Interviewer: What is the target?

Designer: A lipoate-protein ligase from Chloroflexota, possibly just one domain of it. The binder is a nanobody. All structures and binding outcomes here are computed predictions, with nothing measured in a laboratory.

Interviewer: The target sequence is: MKTATLTRKIPGGKLVRLDLTYSDHIESAKITGDFFLHPEDTLEALVAVIQGTALPINPTALTAKLEQVLADNNAQLIGASPADLVAILQEALT

The starting nanobody, numbered sequentially rather than by an antibody scheme, is: QVQLVESGGGLVQAEGSLRLSCLVSGDIPEGYILGWYRQAPGKQREFVARIFSTDRTEYADSVRGRFTISKDNSKKTLYLQMGSLQPEDTAVYYCRLVDYKIYWGQGTQVTVSS

Where is the site?

Designer: Mostly on the target's helices, from D41 to I50 and K65 to N73. Beside them lie strand residues E27 and S28, and loop residues H25, Q51, G52 and T53.

Interviewer: The first candidate is G31N, in the binder's CDR1, where glycine only grazes the target's A48 and Q51. Does it cost us any binding?

Designer: No, it gains predicted binding, and we keep it. N31 hydrogen-bonds to the target's V49 backbone and rests against V49 and G52, probably filling space that glycine leaves empty. The binder's R56 also gains a hydrogen bond to the target's E27 backbone.

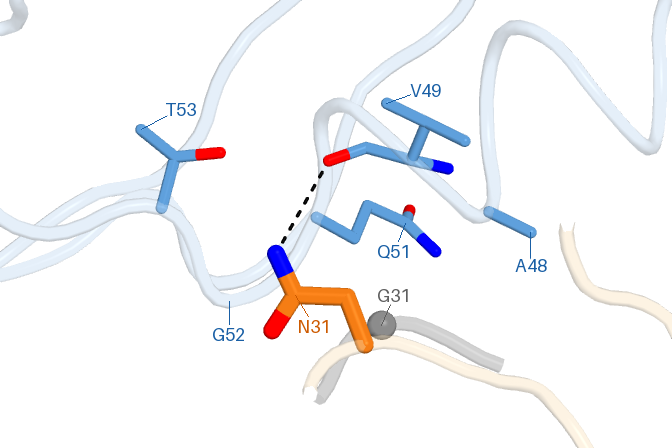
G31N near target A48, V49, Q51, G52 and T53, with the old side chain gray, the new one orange and target residues blue. Dashes in these pictures mark polar contacts in a single prediction; some don't hold up in repeat predictions, and the text doesn't count them.

Interviewer: Next is T54N+Y100H. T54, in CDR2, brushes the target's H25, E27 and G52. Y100, in CDR3, lies against V49, K65, Q68 and V69, with a backbone hydrogen bond to N73. Might this variant bind more poorly?

Designer: Yes, far poorer binding is expected. N54 bonds to the target's E27 backbone. H100 keeps the N73 bond but trades the tyrosine's packing for contact with D72. That lost packing is a plausible cause, though the mutations aren't separated here.

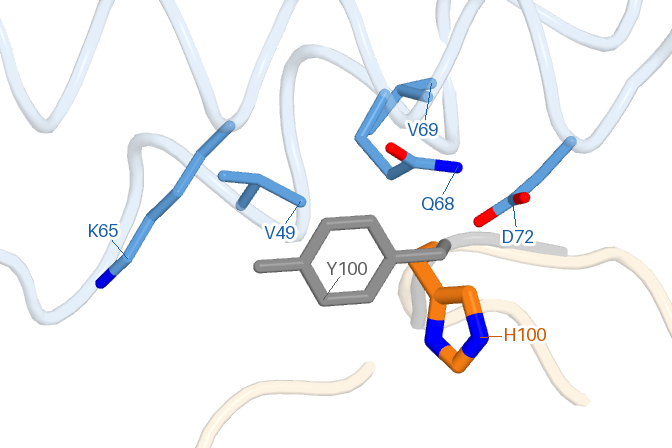
Y100H near target V49, K65, Q68, V69 and D72.

Interviewer: I33, in CDR1, sits against the target's A48. What is your verdict on I33P: help, hindrance or neither?

Designer: A large hindrance, by prediction. The binder no longer has a reliable placement, so I can't describe new contacts. Proline lacks a backbone NH and restricts the chain, which may distort this end of CDR1.

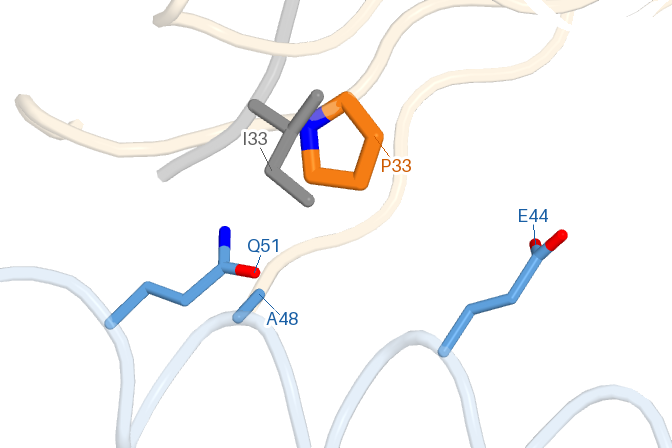
I33P near target E44, A48 and Q51.

Interviewer: The binder's N31 bonds to the target's V49 backbone and touches G52. Is N31D an improvement?

Designer: No, a severe predicted regression, again with no trustworthy pose. Aspartate has asparagine's shape, but it is charged and normally cannot donate a side-chain hydrogen bond. That would suit a spot facing backbone carbonyls poorly.

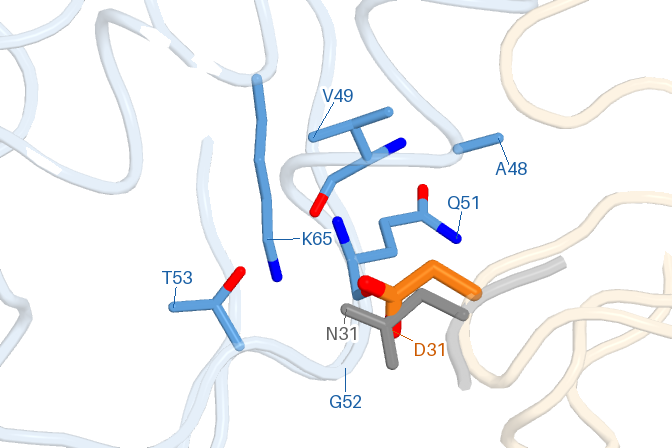
N31D near target A48, V49, Q51, G52, T53 and K65.

Interviewer: D99, in CDR3, only skims the target's A45, A48 and V49. Is D99E bad news for binding?

Designer: Yes, the prediction is bad news. E99 skims the same residues, and the binder's R56 loses contact with the target's S28. Perhaps a longer acid is awkward beside this nonpolar patch.

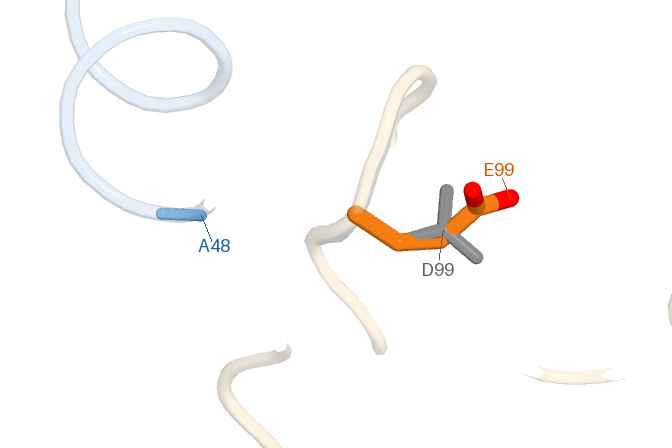
D99E near target A48.

Interviewer: Y32, in CDR1, has only marginal contact with the target's A48. Should I expect Y32A to leave binding intact, or change it?

Designer: Expect a change for the worse. A32 makes no consistent target contact, and the binder's N31 and R56 lose their bonds to the target's V49 and E27 backbones. I infer that the tyrosine supports the loop's shape.

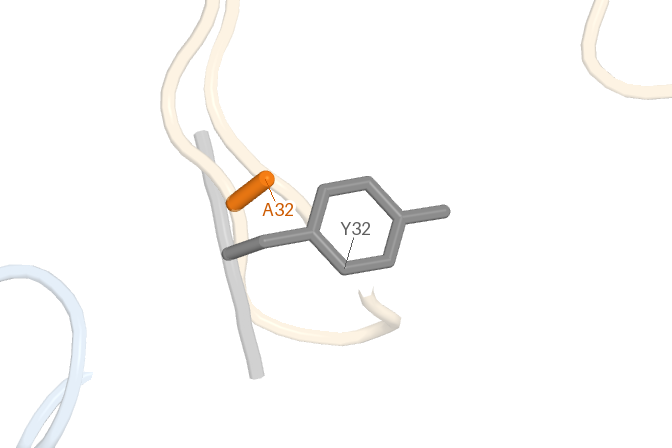
Y32A, with no target residue close enough to be drawn.

Interviewer: F52, in CDR2, leans on the target's Q51. Does F52W cost us anything?

Designer: Yes, a great deal of predicted binding is lost. W52 still meets Q51, but the binder's R56 loses its hold on the target's E27 backbone and S28. In this setting, the bigger ring may displace its neighbours.

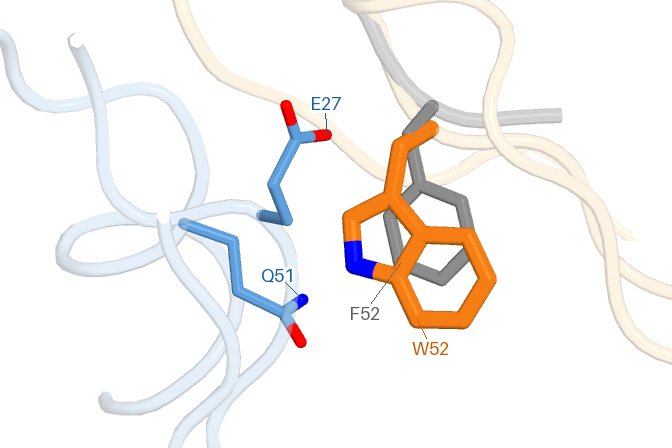
F52W near target E27 and Q51.

Interviewer: Now R50E+R56M, both in CDR2. R50 grazes the target's E44, while R56 touches S28 and hydrogen-bonds to Q51 and the E27 backbone. Might this bind more poorly?

Designer: Yes, weaker binding is expected. E50 has no lasting contact, and M56 lies against the target's E27 and S28 without hydrogen bonds. Losing those bonds could be responsible, as could removing positive charge near an acidic surface.

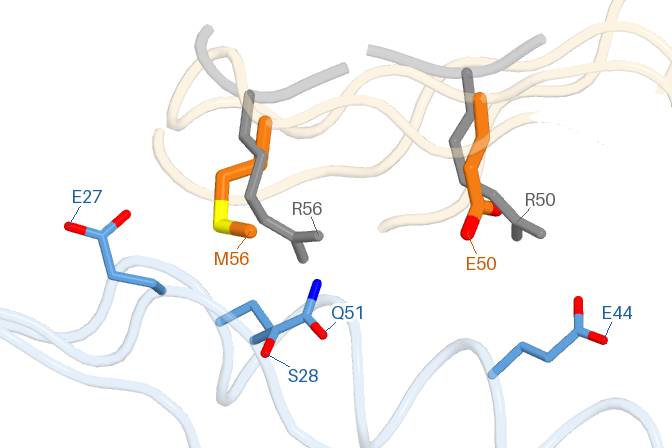
R50E+R56M near target E27, S28, E44 and Q51.

Interviewer: Back to the binder's D99, lightly touching the target's A45, A48 and V49. Is D99I a help, a hindrance or neither?

Designer: A major predicted hindrance. I99 only brushes A45 and A48, while its neighbours V98 and Y100 lose contact with the target's A48 and V49, respectively. A branched hydrophobic side chain seems to disturb CDR3 without adding useful packing.

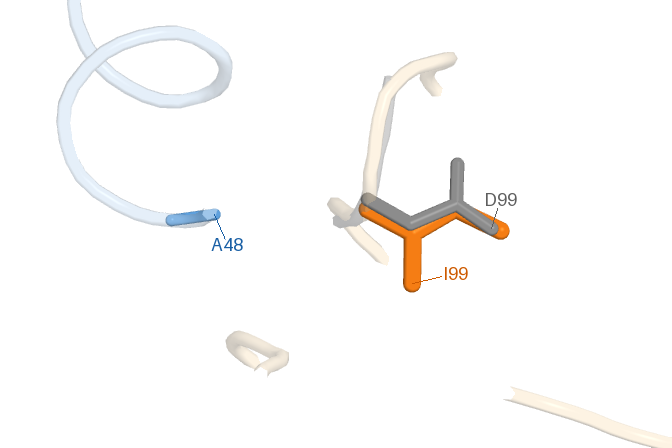
D99I near target A48.

Interviewer: The binder's Y100 covers the target's V49, K65, Q68 and V69, and its backbone bonds to N73. Is Y100S an improvement?

Designer: No, a large regression in predicted binding. S100 keeps V69 and the N73 bond, and adds a hydrogen bond to D72, but gives up the rest. That bond apparently cannot replace a broad ring lying across the helices.

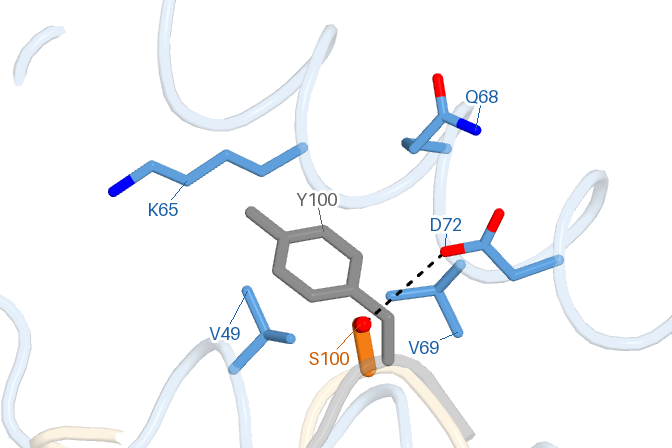
Y100S near target V49, K65, Q68, V69 and D72.

Interviewer: D55, in CDR2, has no regular contact with the target. Is D55G bad news?

Designer: Neither good nor bad: predicted binding is about the same. G55 also stays clear of the target, so this side chain probably matters little. The best design so far still carries only G31N.

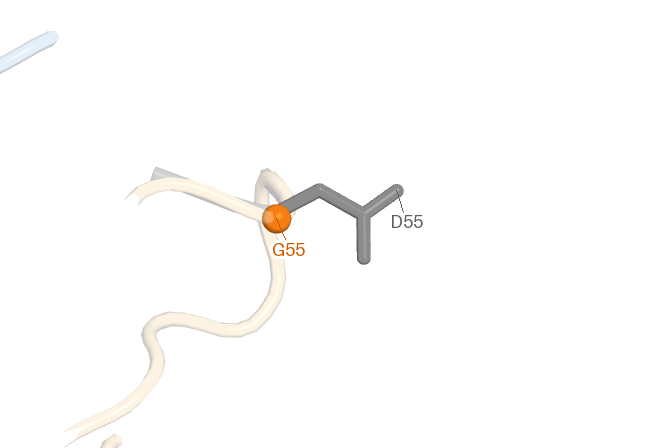
D55G, with no target residue near enough to be shown.

Interviewer: K101, in CDR3, rests against the target's D72. Should K101H leave binding intact, or change it?

Designer: It should change it for the worse. H101 still touches D72, but histidine is mostly uncharged, so it may complement that acid less well than lysine.

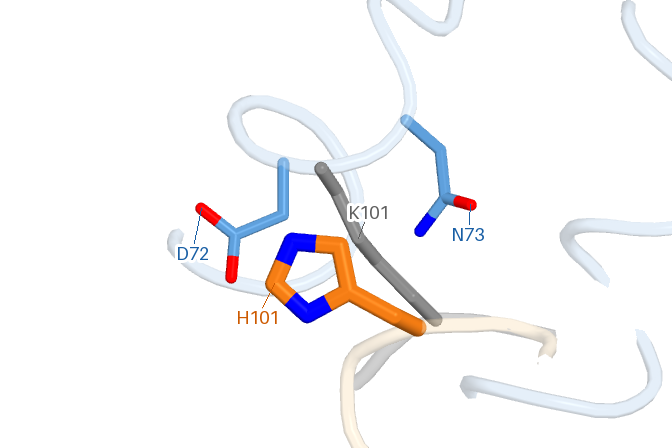
K101H near target D72 and N73.

Interviewer: Now D99S, again replacing the aspartate that skims the target's A45, A48 and V49. Does it cost us binding?

Designer: No, predicted binding improves, and D99S joins G31N in the best design so far. S99 makes the same faint contacts, so they don't explain the gain. Possibly a small, neutral side chain fits more easily here.

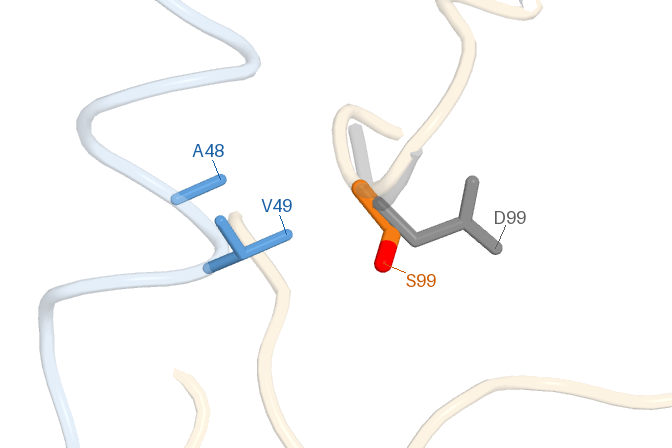
D99S near target A48 and V49.

Interviewer: From that serine, just brushing the target's A45, A48 and V49, might S99N bind more poorly?

Designer: Yes, poorer binding is expected, although the contacts look unchanged. Asparagine is neutral too, which suggests that serine's small size matters.

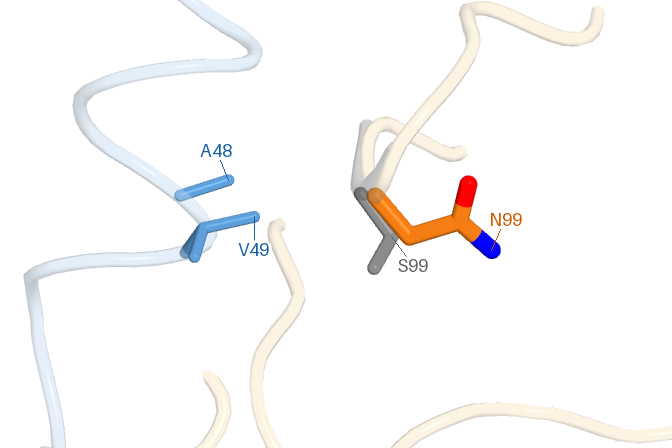
S99N near target A48 and V49.

Interviewer: Next is P29G+F52W. P29, in CDR1, has no stable target contact, and F52 leans on the target's Q51. Help, hindrance or neither?

Designer: A predicted help, and both are carried forward. G29 stays off the target and W52 only grazes Q51. However, the binder's E30 gains a salt bridge to the target's K65, and N31 now nestles against Q51. Glycine may free CDR1 to settle differently. F52W fared badly earlier, without G29 or S99, so context matters, and I can't credit either mutation alone.

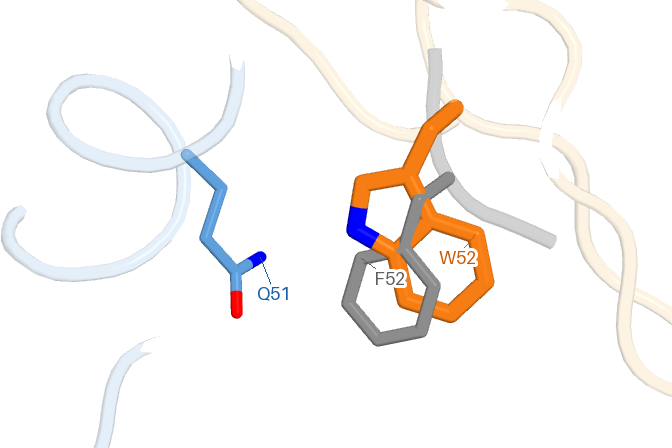
F52W near target Q51.

Interviewer: The binder's N31 now hydrogen-bonds to the target's T53 and the V49 and Q51 backbones, and touches G52. Is N31H an improvement?

Designer: No, a predicted regression. H31 bonds to the V49 and G52 backbones and touches T53, but the Q51 and T53 hydrogen bonds are gone. The ring probably matches this loop less well than the compact amide.

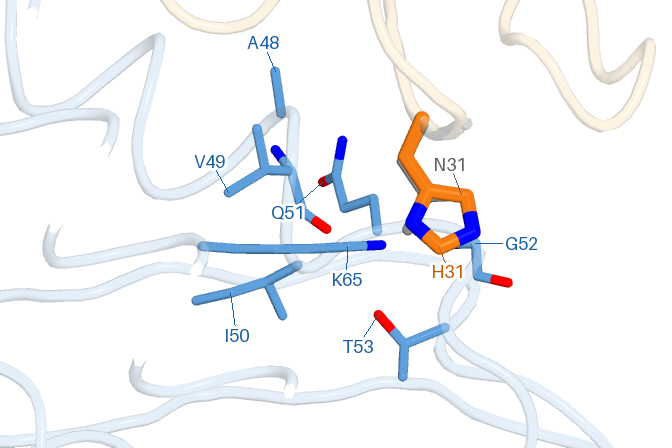
N31H near target A48, V49, I50, Q51, G52, T53 and K65.

Interviewer: The binder's R56 hydrogen-bonds to the target's E27 backbone. Is R56P bad news?

Designer: Yes, very bad news in the prediction. P56 makes no sustained target contact. Proline cannot supply that hydrogen bond and may also bend CDR2.

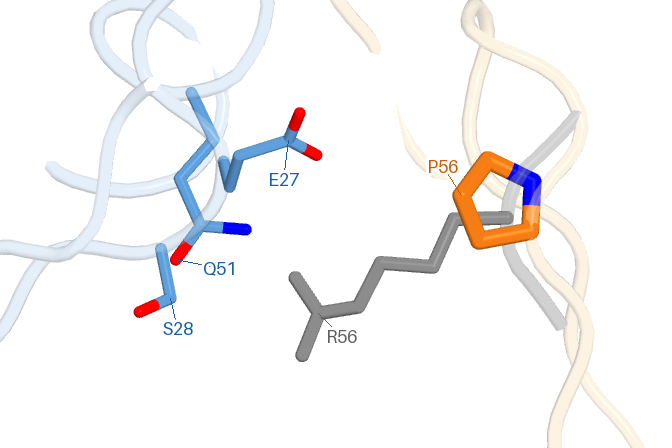
R56P near target E27, S28 and Q51.

Interviewer: Which design is best overall?

Designer: The one carrying P29G+G31N+F52W+D99S. It is predicted to bind far better than the start, with a confidently modelled interface. Its sequence is: QVQLVESGGGLVQAEGSLRLSCLVSGDIGENYILGWYRQAPGKQREFVARIWSTDRTEYADSVRGRFTISKDNSKKTLYLQMGSLQPEDTAVYYCRLVSYKIYWGQGTQVTVSS

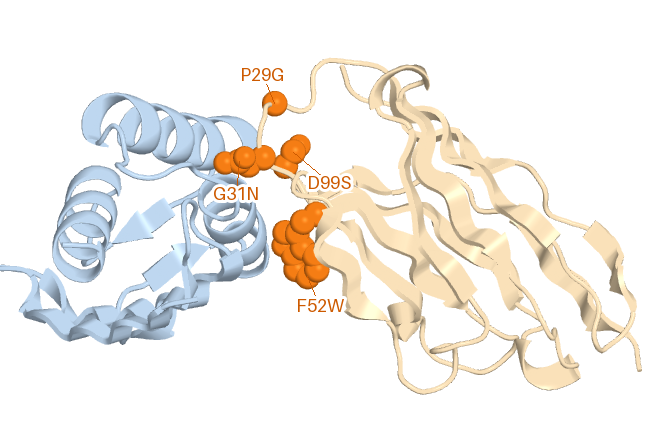
The whole final complex, with the target pale blue, the binder pale orange and side chains that differ from the start as orange spheres.

Interviewer: So what does this target want from a binder?

Designer: The predictions favor a broad aromatic side chain, Y100, across the target's V49, K65, Q68 and V69, and a compact hydrogen-bond donor, N31, against its V49 to T53 stretch. The binder's hydrophobic I33 and V98 cover the target's A48, with V98 also on A45 and I102 beside D41 and E44.

Around these, they favor polar partners: the binder's R56 for the target's E27 backbone, R96 for E44, K101 near D72, and E30 for K65. Supporting positions do best with tyrosine at 32, small serine at 99, and W52 accompanied by G29.

They disfavor proline at binder positions 33 and 56, aspartate or histidine at 31, histidine at 101, larger side chains at 99, and shrinking either Y32 or Y100.